# A minibinder against a Bacteroidota pyrophosphokinase

The target was 2-amino-4-hydroxy-6-hydroxymethyldihydropteridine pyrophosphokinase from Bacteroidota, an enzyme of folate biosynthesis. Its binding site comprised a helical face, neighbouring strands and several surrounding loops.

Target sequence, possibly one domain of the protein: MTNNTTVLGLGSNQGNRIESLKKAVHLLNEKGIIHQTHSSYYETEPWGNHQQPDFINAVIVATTHLDPQQILKEINEIELSMGRTRNIHYGPRTIDIDILFYNQLIIETKLLTIPHPQIQKRKFVLYPLQELIPSYIHPVLQTSIEQLSQLCNDPCRVVKLQWHETVS

Starting design, a 66-residue, three-helix minibinder: MDWRLYNRKDKAAFQLMQEAEASEGEAREAIIEELEDLAADVREDLGDEAISLYNAMMEIAEEFRQ

The two are predicted to dock like this:
């Protein structure tokens, strides 16, 4: 069995956001996607439309025997179970889980692109990534996460949370 | 392009594709219609920047109908 490294983004803007992220990590572990490191939590203010709650985001580095399509299947099952509804067109979701990297692979299929094509354009992804894997070289962009973070022009405000500052 | 909206639609499309693969007959046809409806939402909500996602979804739907 091959043990692979994958990097996942987690986000929530519904209900108890931090508990949702913790539950998602627990469910990922149960499905054989075993987290090894976990970033701090980061809060992102809504862009443009301030009627939505802010997101809390984190990143994990995990190991798994699953291939990327199998990971995506498990992600869909986790998101459905945490949302309590199957909502194909739209619906509120308590959790978003996205595949950012899988080893050093470049995958571009009809419904799955790895590395995630927007990593370099979003501080809410780059800042937690920089915390965990600053020296990782993006296989397409041939640039370290640390350098991508420095180059990013995303105007969105992202705030790293401390435990005592996030307890309500 | 809206990260959350794009990724939610992409993941939903992938789930529908897997469900269609595991189904037959009228159940499959219902899932294919759902995929086509989601593709229309991709065009409406995300516009031209998501045309590749739209095209992928419609190609998959066509493949299942053959």
């Amino acid at each position: 069995m091959t043990n692979n490294t994958t990097v996942l983004g987690l986000g929530s803007n519904q209900g108890n956001r931090i508990e949702s992220l913790k539950k998602a990590v627990h469910l990922l572990n149960e499905k054989g996607i075993i987290h090894q490191t976990h970033s701090s939590y980061y809060e992102t203010e809504p862009w443009g439309n301030h009627q939505q709650p802010d997101f809390i985001n984190a990143v994990i580095v995990a190991t798994t025997h699953l291939d990327p399509q199998q990971i995506l299947k498990e992600i869909n099952e986790i998101e459905l179970s945490m949302g309590r509804t199957r909502n194909i067109h739209y619906g509120p979701r308590t959790i978003d889980i996205d595949i950012l990297f899988y080893n050093q692979l470049i995958i571009e299929t009809k419904l799955l692109t790895i590395p995630h094509p927007q990593i370099q354009k979003r501080k809410f992804v780059l800042y937690p990534l920089q915390e965990l894997i600053p020296s990782y070289i993006h296989p397409v962009l041939q640039t370290s996460i640390e350098q991508l973070s420095q180059l990013c022009n995303d105007p969105c405000r992202v705030v790293k949370l401390q435990w005592h500052e996030t307890v309500s | 392009m809206d990260w959350r909206l794009y990724n939610r639609k992409d993941k939903a499309a992938f789930q529908l594709m897997q469900e269609a693969e595991a189904s037959e007959g009228e159940a499959r046809e219902a899932i294919i219609e759902e995929l086509e409806d989601l593709a229309a939402d991709v065009r409406e909500d995300l516009g031209d920047e998501a045309i590749s996602l739209y095209n992928a979804m419609m190609e998959i739907a066509e493949e299942f109908r053959q």

All structures and binding outcomes here were computed, and none was measured in an experiment. Each round made one or more replacements in the binder and was compared with the parent sequence, meaning the best design up to that point.

## Helix 1 and the flanking helices

Round 1 changed Lys11 to Arg, in helix 1, and computed binding went down. Lys11 had formed salt bridges with the target's Glu79 and Asp98 and hydrogen bonds with Asn76 and the backbone of Ile97. Arginine kept the Glu79 and Ile97 bonds and packed against Arg84, but lost the Asp98 bridge and the Asn76 hydrogen bond. Lysine's compact charged tip probably fitted between these acidic residues better than a broad guanidinium group.

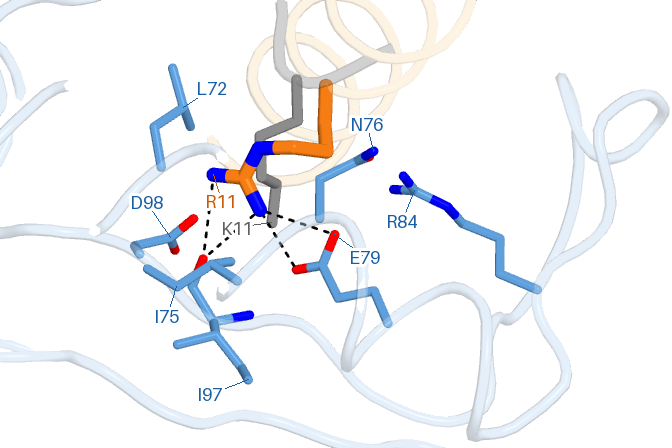
Lys11 to Arg with the target's Asn76, Glu79, Arg84, Ile97 and Asp98, showing the old side chain in gray, the new one in orange and target residues in blue. In every panel, a dashed line is a polar contact in that particular model; the text goes by what most predictions agree on, which may be fewer bonds.

In round 2, Leu5 to Ile was predicted to weaken binding greatly. Leu5, in helix 1, had no consistent contact with the target, and the variant could not be docked with confidence, so contacts did not explain the loss. Isoleucine branches close to the backbone and may have suited the helix less well.

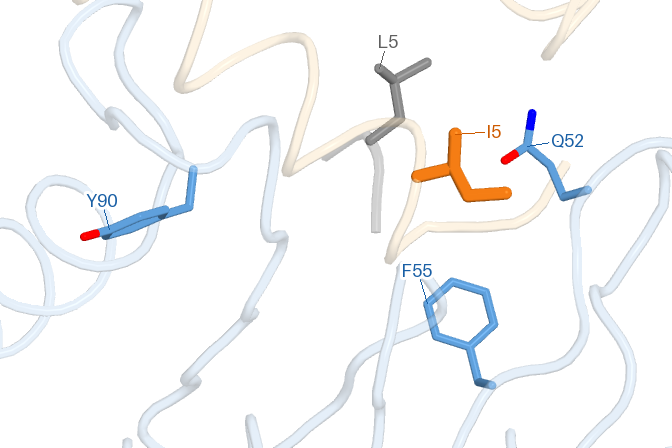
Leu5 to Ile with the target's Gln52, Phe55 and Tyr90.

Round 3 combined Arg8 to Met, Leu38 to Arg and Glu63 to Thr, and predicted affinity decreased sharply. No reliable binding arrangement emerged. In the parent sequence, Arg8 in helix 1 had formed a salt bridge with the target's Asp96, despite lying near the positive Arg93. Glu63 in helix 3 had paired with the target's Lys110, while Leu38 in helix 2 only grazed Ile88. Removing the charged partners was a plausible cause, but the replacements could not be judged separately.

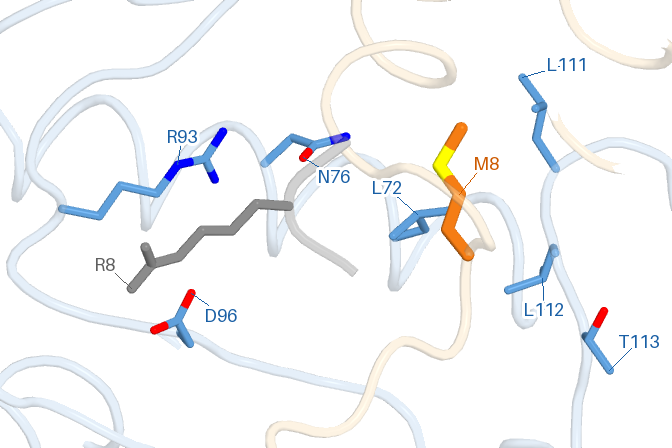
Arg8 to Met with the target's Arg93 and Asp96, the variant superposed on the earlier design's pose.

Ala13 to Val, in round 4, was expected to hurt binding badly. Ala13 had rested against the target's Leu111 from helix 1, and with valine the binder's position became uncertain. The spot may have been too tight for a branched side chain, or may have needed alanine's stronger preference for helices.

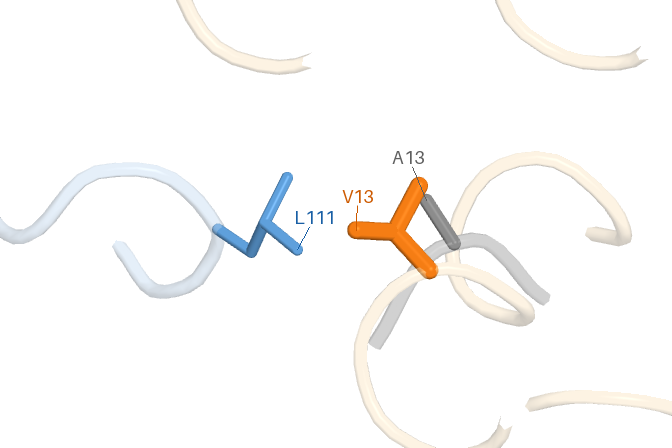
Ala13 to Val beside the target's Leu111, with the variant placed on the earlier design's pose.

Round 5 tried Lys9 to Tyr, which was predicted to be strongly deleterious. Lys9, also in helix 1, had made no lasting contact with the target, and the variant gave no dependable model of the complex. The contacts offered no explanation.

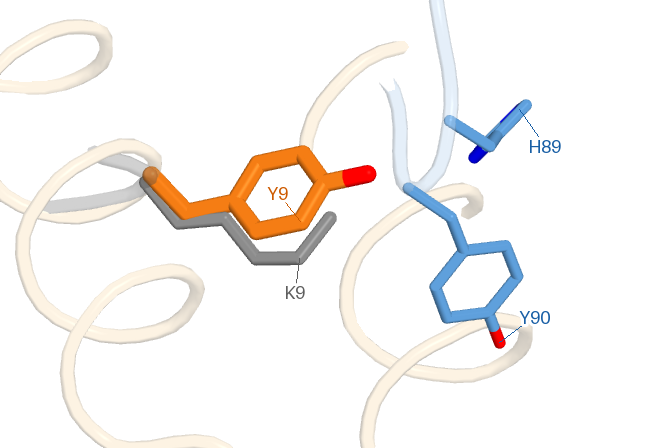
Lys9 to Tyr with the target's His89 and Tyr90.

## The later turns of helix 1 and other contact points

With Phe14 to Lys in round 6, computed binding went down. The phenylalanine ring had lain across the target's Gln69, Leu72 and Leu111, whereas lysine touched only Leu111. The binder shifted, and its Asn7 stopped packing against the target's Asp98 and His116. A flexible, charged side chain was probably a poor cover for this leucine patch.

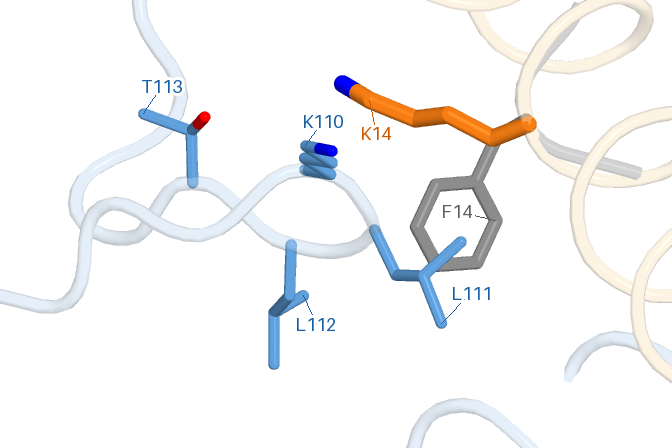
Phe14 to Lys with the target's Lys110, Leu111, Leu112 and Thr113, the old binder superposed on the new pose.

Round 7 changed Glu19 to Pro, and predicted affinity decreased steeply. Glu19 had formed a salt bridge with the target's Arg86, and the variant had no well-defined placement. Proline lacks both the charge and the backbone NH that a helix uses for hydrogen bonding, so it may have distorted helix 1 as well as removing the bridge.

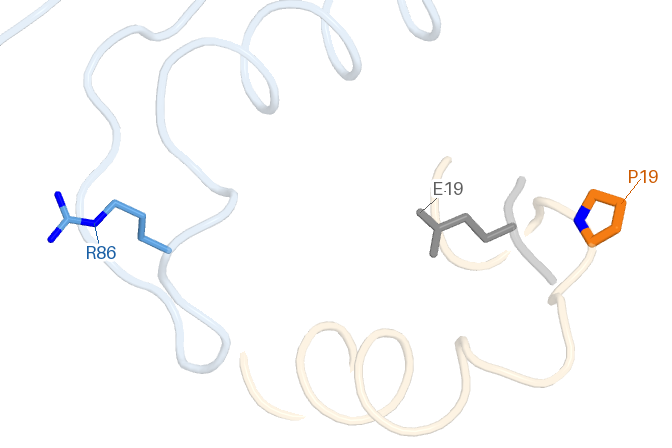
Glu19 to Pro with the target's Arg86.

In round 8, Trp3 to Phe, Gln18 to Asp and Glu59 to Asp were together predicted to weaken binding severely. The complex could not be modelled reliably. Trp3, early in helix 1, had filled a pocket lined by the target's Leu100, His116, Gln118, Arg122, Phe124 and Val125. Gln18 had leaned on the target's Lys73, and Glu59 in helix 3 had paired with Lys110. All the new side chains were smaller and may have fallen short of their partners, though none could be singled out.

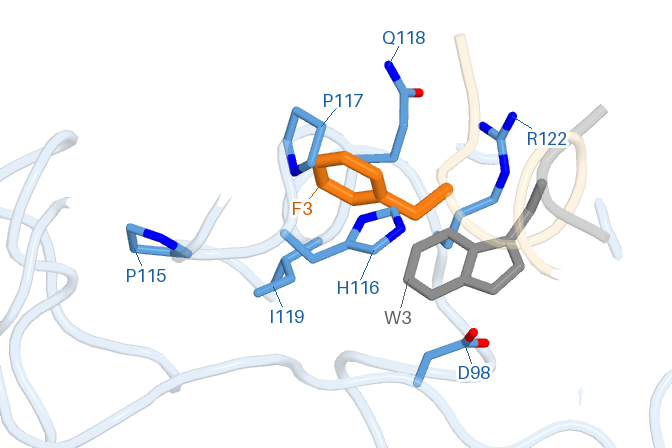
Trp3 to Phe with the target's Asp98, His116, Gln118 and Arg122, the variant overlaid on the earlier design's pose.

Round 9 brought Phe14 to Leu, Glu34 to Met and Ala56 to Gln, a set expected to hurt binding heavily. The binder's placement was again unresolved. Besides shrinking the side chain over the target's leucine patch, the set removed a helix 2 charge at the fringe of the target's Arg86 and His89, and enlarged a helix 3 residue that had packed against Lys110. The result was consistent with a preference for a ring at position 14, but did not isolate it.

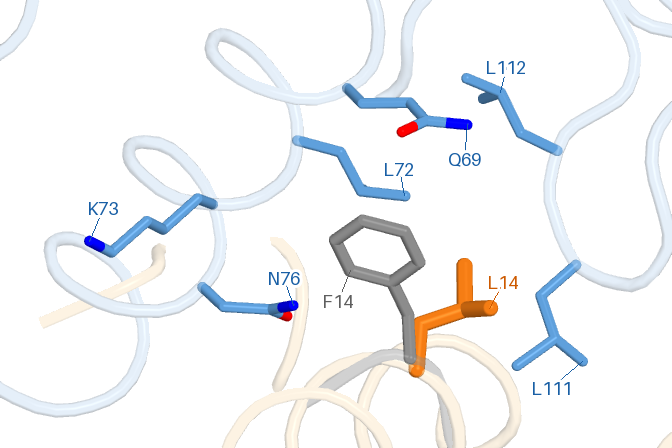
Phe14 to Leu with the target's Gln69, Leu72, Lys73 and Leu111, the variant laid over the earlier design's pose.

## The first half of helix 1 and the region around the target's Asp98

Asn7 to Ile, in round 10, was predicted to be highly deleterious. Asn7 had both packed against and hydrogen-bonded to the target's Asp98 and His116, and no convincing complex was found with isoleucine. A hydrocarbon side chain cannot make those bonds and would probably have left the polar groups unsatisfied.

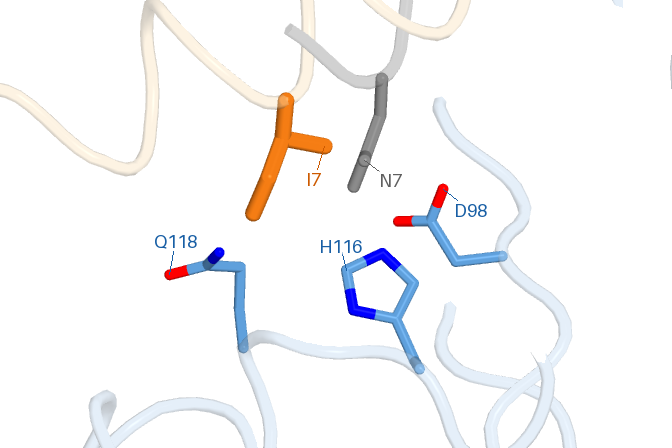
Asn7 to Ile with the target's Asp98, His116 and Gln118.

Round 11 changed Arg4 to His, and computed binding went up. Arg4 had packed against the target's Phe55 and Phe124 and hydrogen-bonded to Asn57. Histidine gave up that bond but kept the aromatic contacts and added packing against Asp96, while the binder's Trp3 picked up the target's Ile119. A compact ring may have fitted beside the phenylalanines better than a long, charged chain. His4 entered the parent sequence.

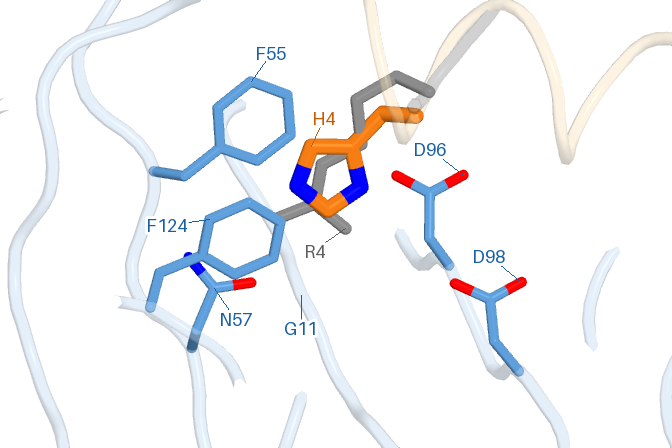
Arg4 to His with the target's Phe55, Asn57, Asp96 and Phe124.

In round 12, Asp10 to Tyr was predicted to strengthen binding. The aspartate had only brushed the target's Leu111, whereas tyrosine packed against Leu72. The binder's Phe14 and Gln18 also gained contact with the target's Lys73, although Arg8 lost its packing against Asp96. Exchanging a short acid for an aromatic ring probably covered more of the leucine patch. Tyr10 was carried forward alongside His4.

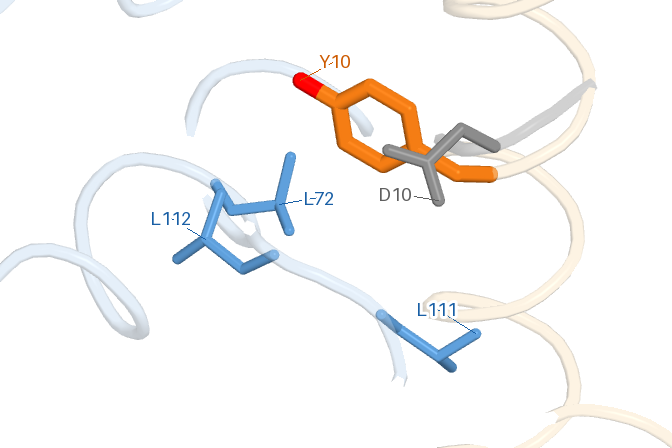
Asp10 to Tyr with the target's Leu72, Leu111 and Leu112.

Round 13 tested Asn7 to Ser, and predicted affinity decreased. Serine preserved the hydrogen bonds to the target's Asp98 and His116 but no longer packed against either. The binder's Trp3 gained contact with Asp98, and Met1 lost its backbone hydrogen bond to the target's Arg122. In this setting serine seemed to supply the polarity without filling the space, and the parent sequence kept Asn7.

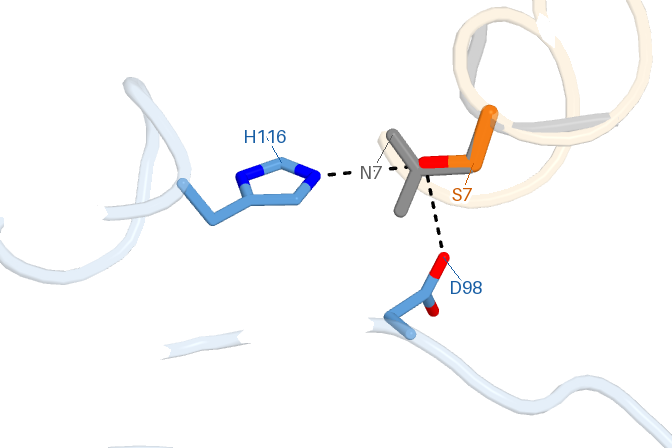
Asn7 to Ser with the target's Asp98 and His116.

Round 14 combined Trp3 to Tyr, Asn7 to Ser and Ala56 to Gly, and the set was predicted to be beneficial. Like tryptophan in the parent sequence, Tyr3 hydrogen-bonded to the target's Asp98. It also packed against that residue and kept most of the pocket, giving up Leu100 and Ile119. Ser7 again bonded to Asp98 and His116, while Gly56 hardly reached the target's Lys110.

Nearby, the binder's Met1 gained a backbone hydrogen bond to the target's Gln118, and Tyr6 settled against His116 and Pro117. Further along the helix, Lys11, Met17 and Gln18 lost some packing. Because Ser7 alone had been unfavorable, the gain presumably came from the other replacements or from the combination, perhaps through a closer seating of the start of helix 1. All three joined the parent sequence.

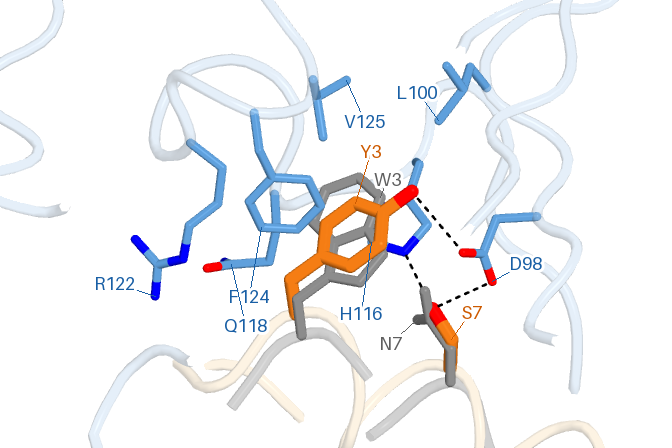
Trp3 to Tyr and Asn7 to Ser with the target's Asp98, Leu100, His116, Gln118, Arg122, Phe124 and Val125.

Tyr6 to Phe, Ser7 to Gln and Phe14 to Met came together in round 15, and computed binding went far down. Phe6 exchanged contact with the target's His116 for Gln118. The longer Gln7 packed more widely, reaching Arg122 and Phe124, but lost the hydrogen bond to His116. Met14 kept Leu72 and gained Leu112 while losing Lys73 and Leu111. The binder moved, and its Met1 lost the backbone bonds to the target's Gln118 and Arg122. That displacement may have outweighed the new packing, but it could not be traced to one replacement.

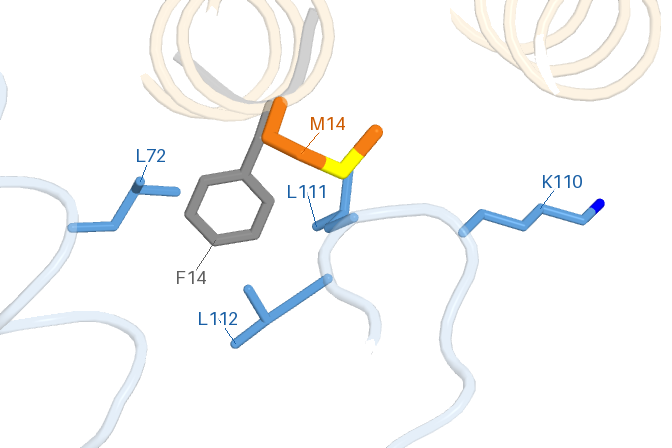
Phe14 to Met with the target's Leu72, Lys110, Leu111 and Leu112, the old binder overlaid on the new pose.

In round 16, Tyr3 to Arg was expected to hurt binding greatly. Arginine lost the hydrogen bond to the target's Asp98 and the packing against Asp98, His116, Gln118 and Val125. It reached Cys156 and formed a salt bridge with Asp154 instead, while placing its charge near the positive Arg122. The backbone bonds of the binder's Met1 disappeared too. The new bridge apparently could not make up for a vacated pocket and likely repulsion.

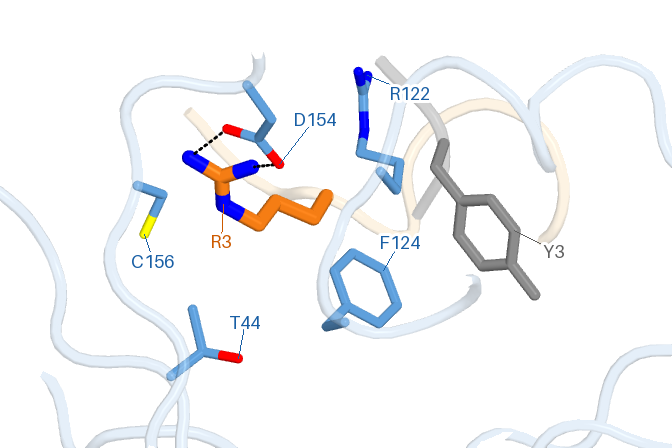
Tyr3 to Arg with the target's Arg122, Phe124, Asp154 and Cys156, the old binder placed on the new pose.

## Helix 1 beside the target's Ile88 loop

Round 17 changed Ala12 to Thr, which was predicted to be roughly neutral. Alanine had packed against the target's Ile88, and threonine only skimmed it. Meanwhile the binder's His4 and Tyr10 gained hydrogen bonds to the target's Asp96 and Asp98, respectively. These changes may have offset one another, and Ala12 stayed.

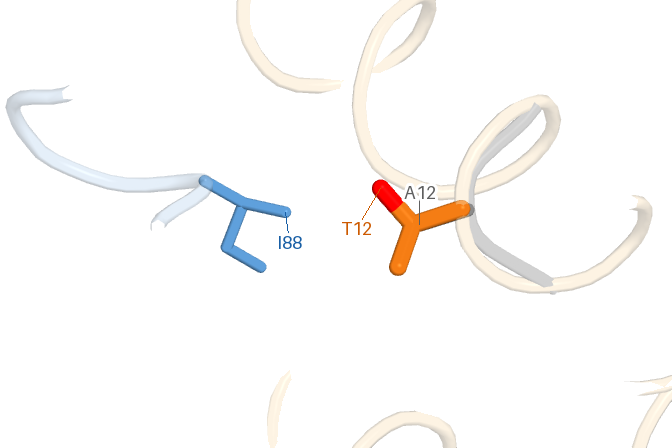
Ala12 to Thr with the target's Ile88.

## What the target wants from a binder

The best design was the one from round 14, carrying Tyr3, His4, Ser7, Tyr10 and Gly56. Its predicted binding was far stronger than that of the starting design, and its interface was modelled with confidence.

Final sequence: MDYHLYSRKYKAAFQLMQEAEASEGEAREAIIEELEDLAADVREDLGDEAISLYNGMMEIAEEFRQ

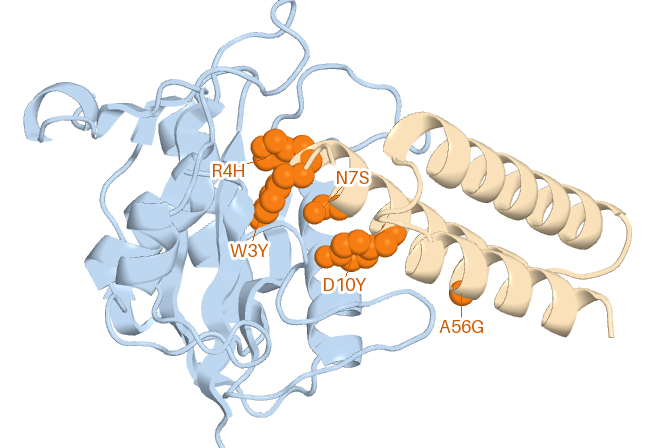
The whole final complex, with the target in pale blue, the binder in pale orange and the side chains that differ from the start as orange spheres.

The predictions favored an interface carried by helix 1. Binder position 3 suited an aromatic side chain able to hydrogen-bond to the target's Asp98, and position 4 a compact histidine ring against Phe55 and Phe124. Position 7 suited a small polar group bonding to Asp98 and His116, with serine favored only in the company of Tyr3 and Gly56. Rings at positions 10 and 14 covered the target's leucine patch, with alanine at 13 beside Leu111.

Among the charged residues, the models favored Lys11 between the target's Glu79 and Asp98. The best design also retained the binder's Arg8 against Asp96, Glu19 against Arg86, and Glu59 and Glu63 against Lys110, although only Glu19 among these was replaced on its own.

The predictions argued against positive charge at positions 3 and 14, arginine at 11, a hydrophobic side chain at 7, and proline at 19. They also disfavored isoleucine at 5, tyrosine at 9 and valine at 13, so even modest or seemingly peripheral replacements in helix 1 called for caution.